The target is an AAA family ATPase from Bacteroidales, or possibly one domain of it: MKTCVFITGTNSVGKTTLAKALIERFGGIKETAKELTFCNDSRVCFAGRYRDENRFGGVDALNCTRVLPDVVAKGLERCEVIFCEGSYLDTFGMNLTDAMFKAQRHLIVFLYADSKTIHSRLLLRGKKGVSYQTLPKQKRACQAAGKWAEIGVPVLCFNTGIMTVEEEIEQICIKLRSICKNG

We start from this 70-residue minibinder: MYIDDLDVMIMLMIMLEILKREKKKFQKMSPEEQDKFLADFIDDYLEKFGPKFSEDQKEQLKEALKEELN

Here is the predicted structure of the unmutated complex.
Amino acid sequence: MKTCVFITGTNSVGKTTLAKALIERFGGIKETAKELTFCNDSRVCFAGRYRDENRFGGVDALNCTRVLPDVVAKGLERCEVIFCEGSYLDTFGMNLTDAMFKAQRHLIVFLYADSKTIHSRLLLRGKKGVSYQTLPKQKRACQAAGKWAEIGVPVLCFNTGIMTVEEEIEQICIKLRSICKNG
Amino acid sequence: MYIDDLDVMIMLMIMLEILKREKKKFQKMSPEEQDKFLADFIDDYLEKFGPKFSEDQKEQLKEALKEELN
């Protein structure tokens, strides 16, 4: 059975950090195609590119969400699990449901953090301070996660202000084993 | 209702999306039935998908859900 995992959450909650750490947990990058990154663990791929250190990674390297269903389908021809991470995933709509449901097993990993944590991370990246808008953006991403939960997709919720990336990876791996075992 | 616990606020928003279509059914329950329904739902969901909550966090979540669904 094939599995699709979306890593979601507003900017600076730690999505890319988690995705890169998961790639290393699955043995690092074996190869990069145009729209896919394959891990040395041959069961696992990621949507988009992660090898280039410039500004493009994950789903953000795909230009738009309309291509995501075909990317997920292509990754799952070869792999058992595809991870998708990017700012496009903080919504809910046809392109995203079509992509998720290319797989038989589904998971949302929703990341959130308090405003001070998000603000500090943005300052470290050289961004000017986050306005009062941090909570509304996080609320919108949370509402999208809730819509996934409403239609029966499991949603793991991680407070990245208090959880380490290693703790996040461990919970994801436990959940993936549980999802595959239950059929 | 004011909730200053971020973890409780996040879980409230997710559970409200799950439970919104149960609203009419929930409103027909007695207060005792409402409390049991929410306590059971919260425990089941947090066991499968959520962070570990204290009993105080679970109580805050239950009361907030009860308020929003009525």

The structures and binding changes we discuss all come from computation, with nothing measured. Residues numbered above 100 belong to the target, and the rest to the binder.

The binder's first helix lies across a target helix and neighboring strands. At one end, Leu6 rests against the target's Tyr112, Ala113 and Asp114, while Asp7 hydrogen-bonds to Tyr112 and Asn159. Ile10, Met11, Met13, Ile14 and Ile18 form a nonpolar face, and Lys20 and Arg21 meet the target's Glu150. From the second helix, Phe49 touches Pro154 and Lys175. Each design is compared with the parent, our best so far.

## Design 1: position 20

Changing lysine 20 to serine is predicted to weaken binding. Lysine forms a salt bridge with the target's Glu150, whereas the short, neutral serine makes no lasting contact. The lost charge pair probably explains the cost, and we keep lysine.

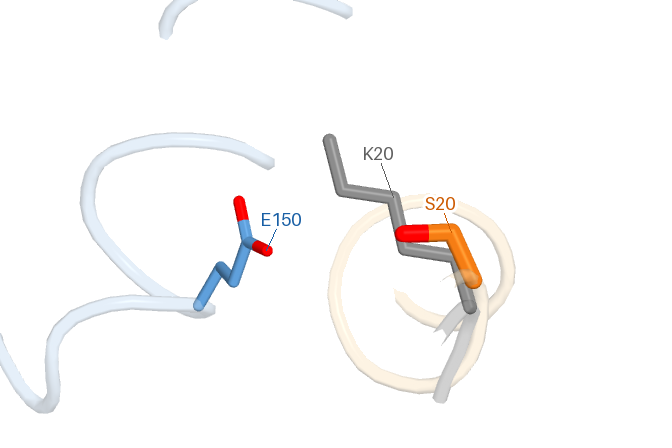
Lysine 20 to serine beside Glu150, with the old side chain gray, the new one orange and target residues blue. These views use one predicted model apiece and draw its polar contacts as dashes; the description keeps to bonds found in a majority of the models.

## Design 2: positions 21 and 49

Arginine 21 to lysine, with phenylalanine 49 to methionine, is predicted to strengthen binding. Arginine's hydrogen bond to the Glu150 backbone gives way to a salt bridge from lysine. Met49 keeps Pro154 but loses Lys175 in this model, and Met11 leaves Cys157. The charge pair may help, though we cannot divide the credit. Both substitutions carry forward.

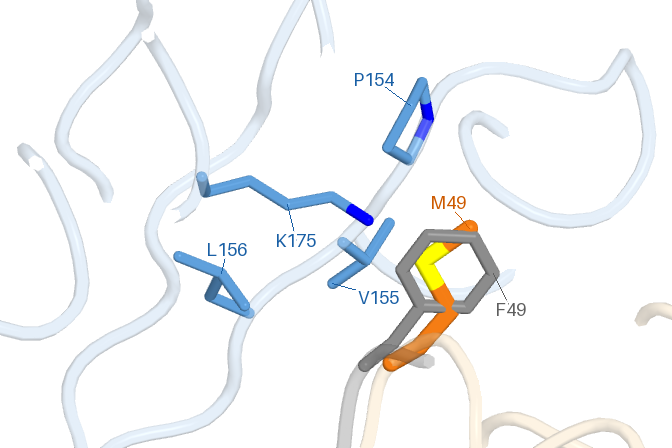
Phenylalanine 49 to methionine, with the target's Pro154 and Lys175.

## Design 3: position 10

Isoleucine 10 to valine is also predicted to strengthen binding. Valine retains the target's Phe110, Tyr112 and Cys142 and adds Cys157. Being one carbon smaller, it may settle more closely into this nonpolar patch. This becomes the parent.

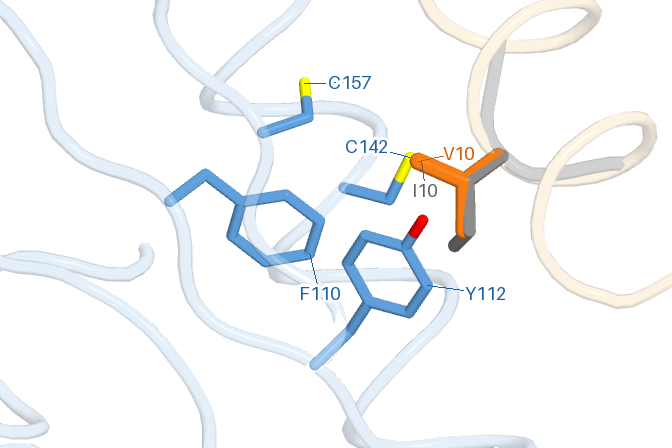
Isoleucine 10 to valine among the target's Phe110, Tyr112, Cys142 and Cys157.

## Design 4: positions 6 and 7

Leucine 6 to isoleucine, with aspartate 7 to phenylalanine, is predicted to weaken binding greatly. The binder can no longer be placed reliably, so we have no new contacts to read. Phenylalanine cannot make aspartate's hydrogen bonds, and isoleucine's branching may fit poorly against Tyr112. Either could contribute, and the parent stands.

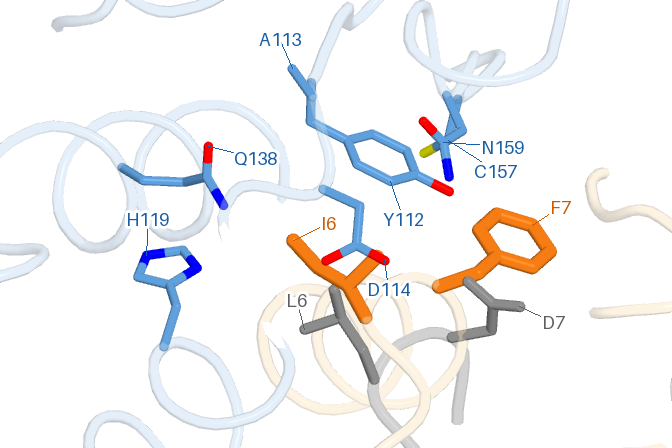
Leucine 6 to isoleucine and aspartate 7 to phenylalanine, near the target's Tyr112, Asp114 and Asn159.

## Design 5: positions 3 and 10

Next come isoleucine 3 to glutamate and valine 10 to isoleucine, a pair predicted to weaken binding. Position 3, in a loop, has no persistent target contact either way. Ile10 gives up Cys157, and Ile14 loses Ala145 and Cys157. That fits the earlier preference for valine, which we keep, although the glutamate could also matter.

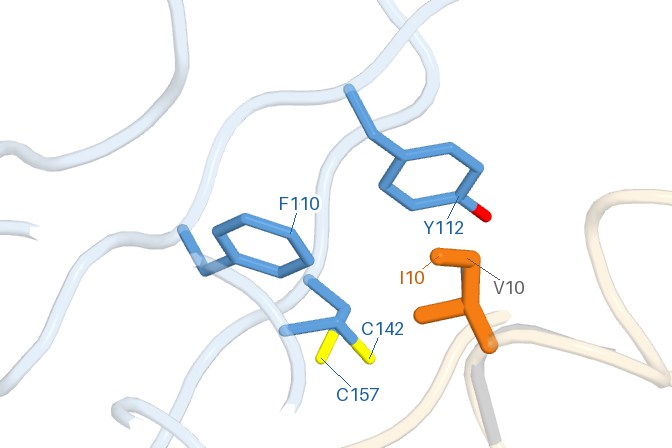
Valine 10 to isoleucine, with the target's Phe110, Tyr112, Cys142 and Cys157.

## Design 6: position 49

On its own, methionine 49 to phenylalanine is predicted to weaken binding. In the current parent, methionine reaches both Pro154 and Lys175. The ring reaches only Pro154, and Asp7 loses its packing against Tyr112. A flexible chain may suit this pose better, so methionine stays.

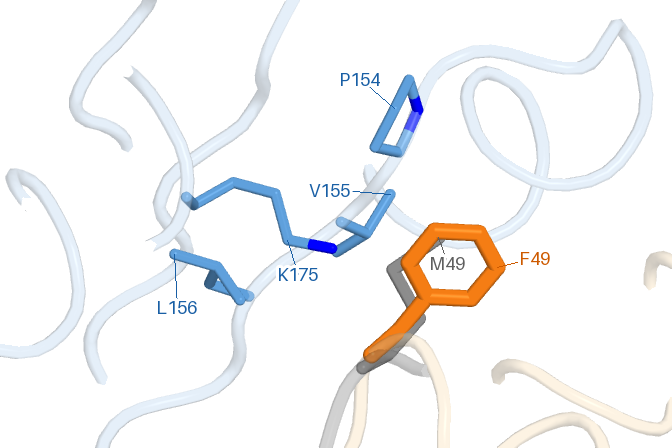
Methionine 49 to phenylalanine, beside the target's Pro154 and Lys175.

## Design 7: positions 10 and 22

Valine 10 to threonine, plus glutamate 22 to arginine, is predicted to weaken binding. Threonine resembles valine in shape but brings a hydroxyl to a nonpolar patch, a plausible liability, and it loses both Cys142 and Cys157. Position 22 stays clear of the target, while Lys48 loses a backbone hydrogen bond to Lys175. We keep neither substitution.

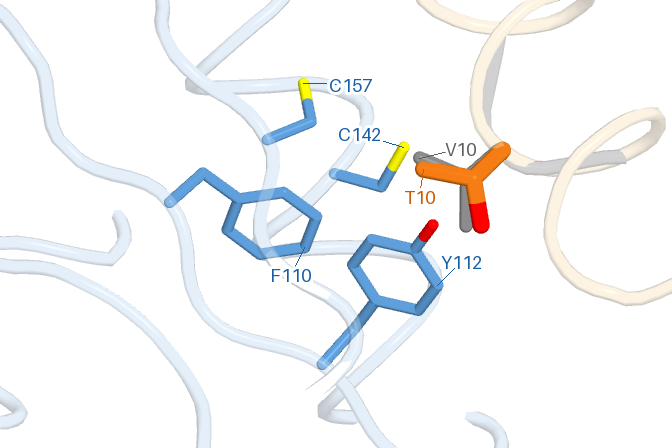
Valine 10 to threonine, with the target's Phe110, Tyr112, Cys142 and Cys157.

## Design 8: positions 7 and 51

With aspartate 7 to asparagine and proline 51 to isoleucine, binding is predicted to weaken. Asparagine preserves the hydrogen bonds to Tyr112 and Asn159, but not the packing against Tyr112. Position 51 loses its glancing contact with Cys157, the binder shifts, and Ile14 leaves Cys157 too. Aspartate's charge or proline's rigidity may matter here, and both remain.

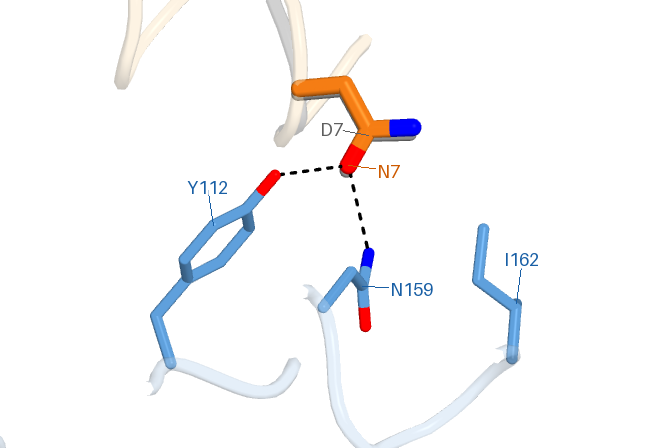
Aspartate 7 to asparagine, beside the target's Tyr112 and Asn159.

## Design 9: positions 7 and 17

Aspartate 7 to phenylalanine, now with glutamate 17 to arginine, is predicted to weaken binding sharply. Arg17 keeps Gly146, adds Lys147 and forms a salt bridge with Glu150. Phe7, however, only grazes Tyr112 and makes no hydrogen bonds. The binder moves, gaining contacts through Met9, Met11 and Tyr45 while losing others through Ile14, Lys48 and Met49. Those gains apparently cannot offset the losses, and the parent stays.

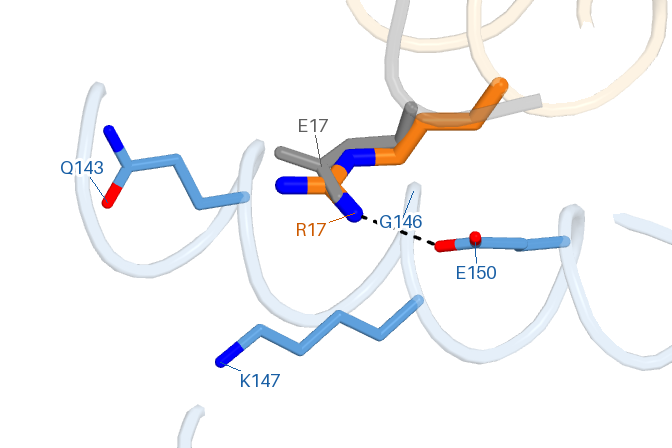
Glutamate 17 to arginine, with the target's Gly146, Lys147 and Glu150.

## Design 10: positions 7 and 49

Aspartate 7 to valine, with methionine 49 to valine, is predicted to weaken binding severely. Val7 merely brushes Tyr112, Val49 falls short of Lys175, and Met11 replaces Ile14 against Cys157. We keep the parent. Every nonpolar residue tried at position 7 has accompanied a large predicted loss, which implicates the missing hydrogen bonds, though none was tested alone.

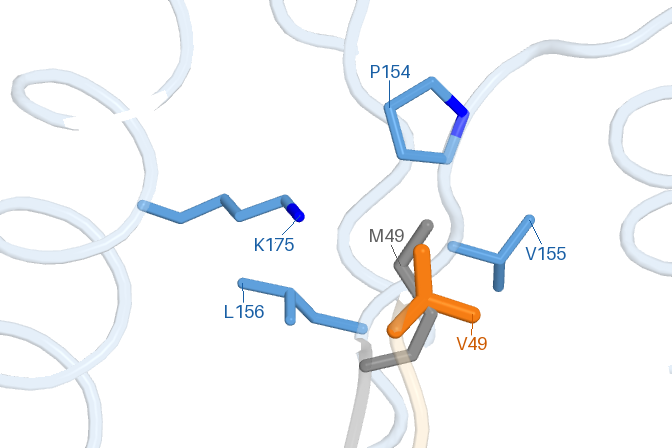
Methionine 49 to valine, near the target's Pro154 and Lys175.

## Design 11: positions 4 and 49

Combining aspartate 4 to glutamate with methionine 49 to phenylalanine is predicted to weaken binding. Neither acid engages the target from its loop. This time the ring keeps both Pro154 and Lys175, so losing Lys175 cannot be the general explanation. Ile14's departure from Ala145 and Cys157 may contribute. The parent is unchanged.

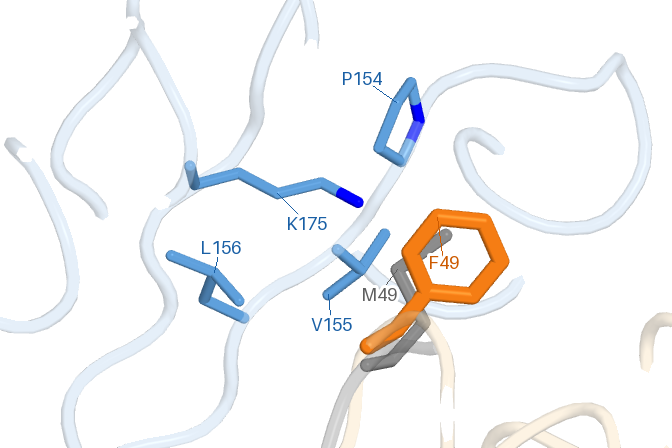
Methionine 49 to phenylalanine, with the target's Pro154, Val155, Leu156 and Lys175.

## Design 12: positions 45 and 49

Tyrosine 45 to arginine, with methionine 49 to phenylalanine, is predicted to strengthen binding. Tyrosine skims Ala149 and Val155, and arginine skims only Ala149. The binder shifts, and Phe49 now lies against Ala149, Val155 and Cys157, with a hydrogen bond between its backbone and that of Cys157. Met11 gains Cys157, Ile14 trades it for Phe110, and Glu17 reaches Lys147, while Val10 loses Phe110 and Cys157.

Phenylalanine alone was unfavorable in the same parent, so its value depends on position 45. Perhaps removing the tyrosine ring makes room for it. Both substitutions carry forward.

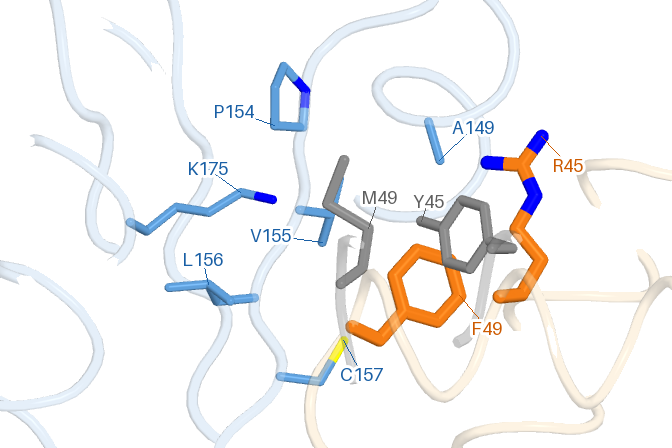
Tyrosine 45 to arginine and methionine 49 to phenylalanine, with the target's Ala149, Val155 and Cys157.

## Design 13: position 17

Glutamate 17 to isoleucine leaves predicted binding about the same. Isoleucine keeps Gln143, Gly146 and Lys147 and adds Glu150. Meanwhile Ile14 trades Ala145 for Gly146, which Ile18 loses. The acidic charge seems dispensable, but with no clear gain, glutamate stays.

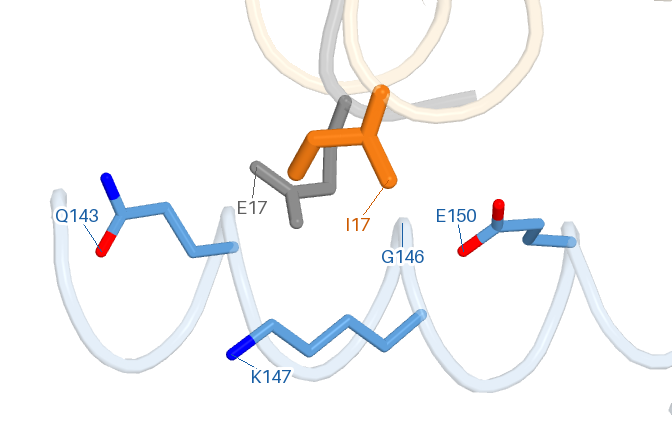
Glutamate 17 to isoleucine, along the target's Gln143, Gly146, Lys147 and Glu150.

## Design 14: positions 9 and 13

Changing both methionine 9 to leucine and methionine 13 to leucine is predicted to strengthen binding. Position 9 still has no regular target contact, and position 13 still touches Lys139 and Cys142, so the contacts do not explain the gain. Leucine is less flexible and may cost less to hold in place. The pair joins the parent.

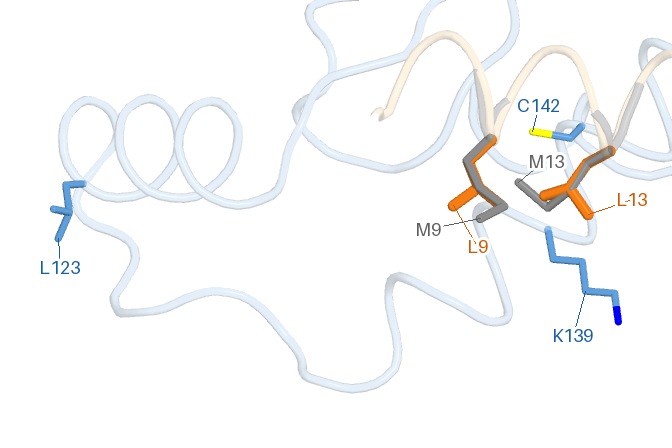
Methionine 9 to leucine and methionine 13 to leucine, with the target's Leu123, Lys139 and Cys142.

## Design 15: position 10

In this parent, valine 10 to isoleucine makes little difference to predicted binding. Both touch Tyr112 and Cys142, and isoleucine adds Gln138. Valine no longer reaches Cys157 in the shifted pose, which may be why its earlier advantage has gone. We retain valine.

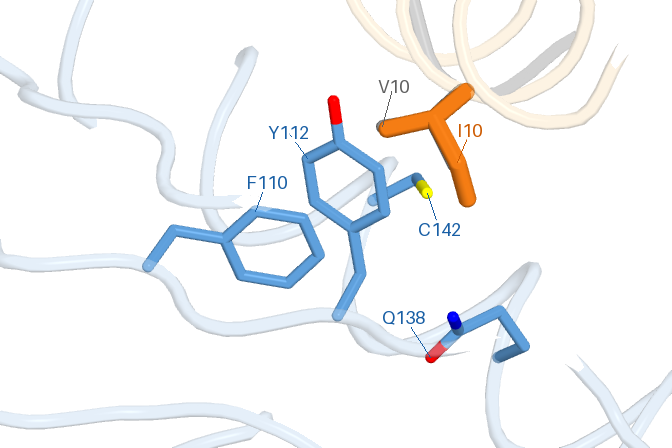
Valine 10 to isoleucine, with the target's Tyr112, Gln138 and Cys142.

## Design 16: positions 13 and 18

Leucine 13 to glutamate, with isoleucine 18 to tyrosine, is predicted to weaken binding substantially. Glu13 keeps its neighbors and adds a hydrogen bond to Gln143. Tyr18 abandons Gly146 and Ala149 for Glu150, and Pro51 loses Cys157. The ring may be too bulky for that close approach to the target helix, or a charge beside Cys142 may be costly. Neither is kept.

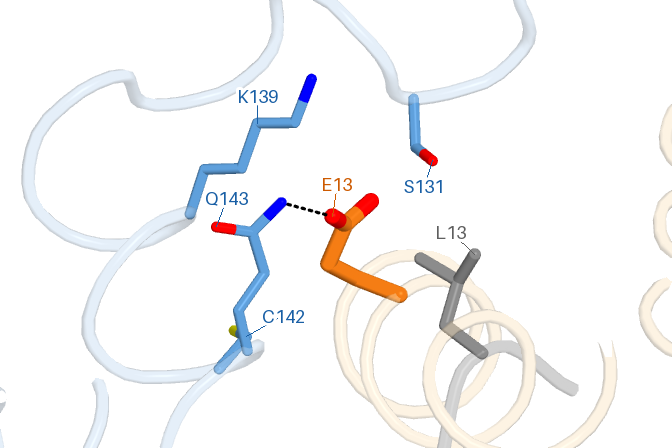
Leucine 13 to glutamate, near the target's Lys139, Cys142 and Gln143.

## Design 17: positions 18 and 21

Isoleucine 18 to valine, with lysine 21 to arginine, leaves predicted binding essentially unchanged. The smaller valine holds Gly146 but loses Ala149, arginine preserves the Glu150 salt bridge, and Leu9 picks up Leu122. Both substitutions seem tolerated, though their effects could cancel. The parent stands.

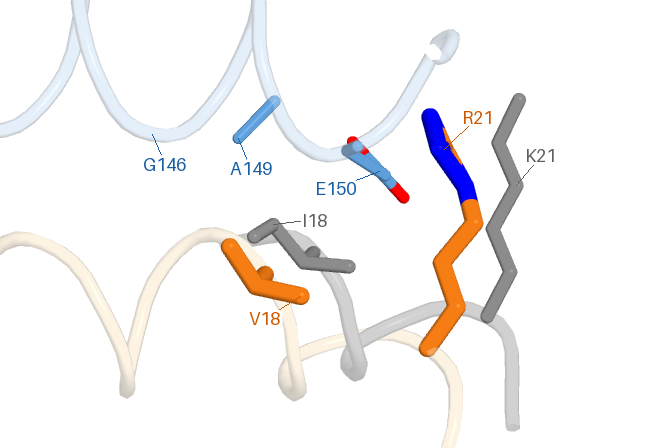
Isoleucine 18 to valine and lysine 21 to arginine, with the target's Gly146, Ala149 and Glu150.

## What this target wants

The best overall is design 14: MYIDDLDVLVMLLIMLEILKKEKKKFQKMSPEEQDKFLADFIDDRLEKFGPKFSEDQKEQLKEALKEELN

It differs from the start by Leu9, Val10, Leu13, Lys21 and Arg45, with position 49 back at phenylalanine. Its interface is modelled with confidence, and its predicted binding is far stronger.

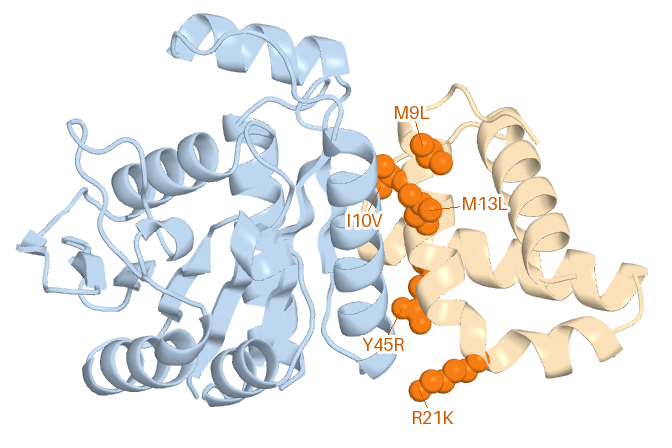
The final complex, with the target pale blue, the binder pale orange and side chains that differ from the start as orange spheres.

The predictions favor a nonpolar helical face with a polar anchor at each end. At one end, keep Asp7 bonded to the target's Tyr112 and Asn159, with Leu6 alongside. At the other, offer Glu150 a positive charge from position 21. Lys20 also helped at the start, although its salt bridge is absent from the final model.

Between them, the predictions favor modest aliphatic side chains against the target's Phe110, Cys142, Gly146 and Ala149: valine or isoleucine at 10 and 18, leucine at 13 and isoleucine at 14. Position 17 accepts glutamate or isoleucine. Met11, Phe49 and Pro51 cover Cys157, with Phe49 favored only alongside Arg45.

Above all, they argue against nonpolar residues at 7, and against combining an acid at 13 with a bulky ring at 18. Threonine at 10 also looks unpromising. These warnings come from paired substitutions, so the individual blame remains an inference.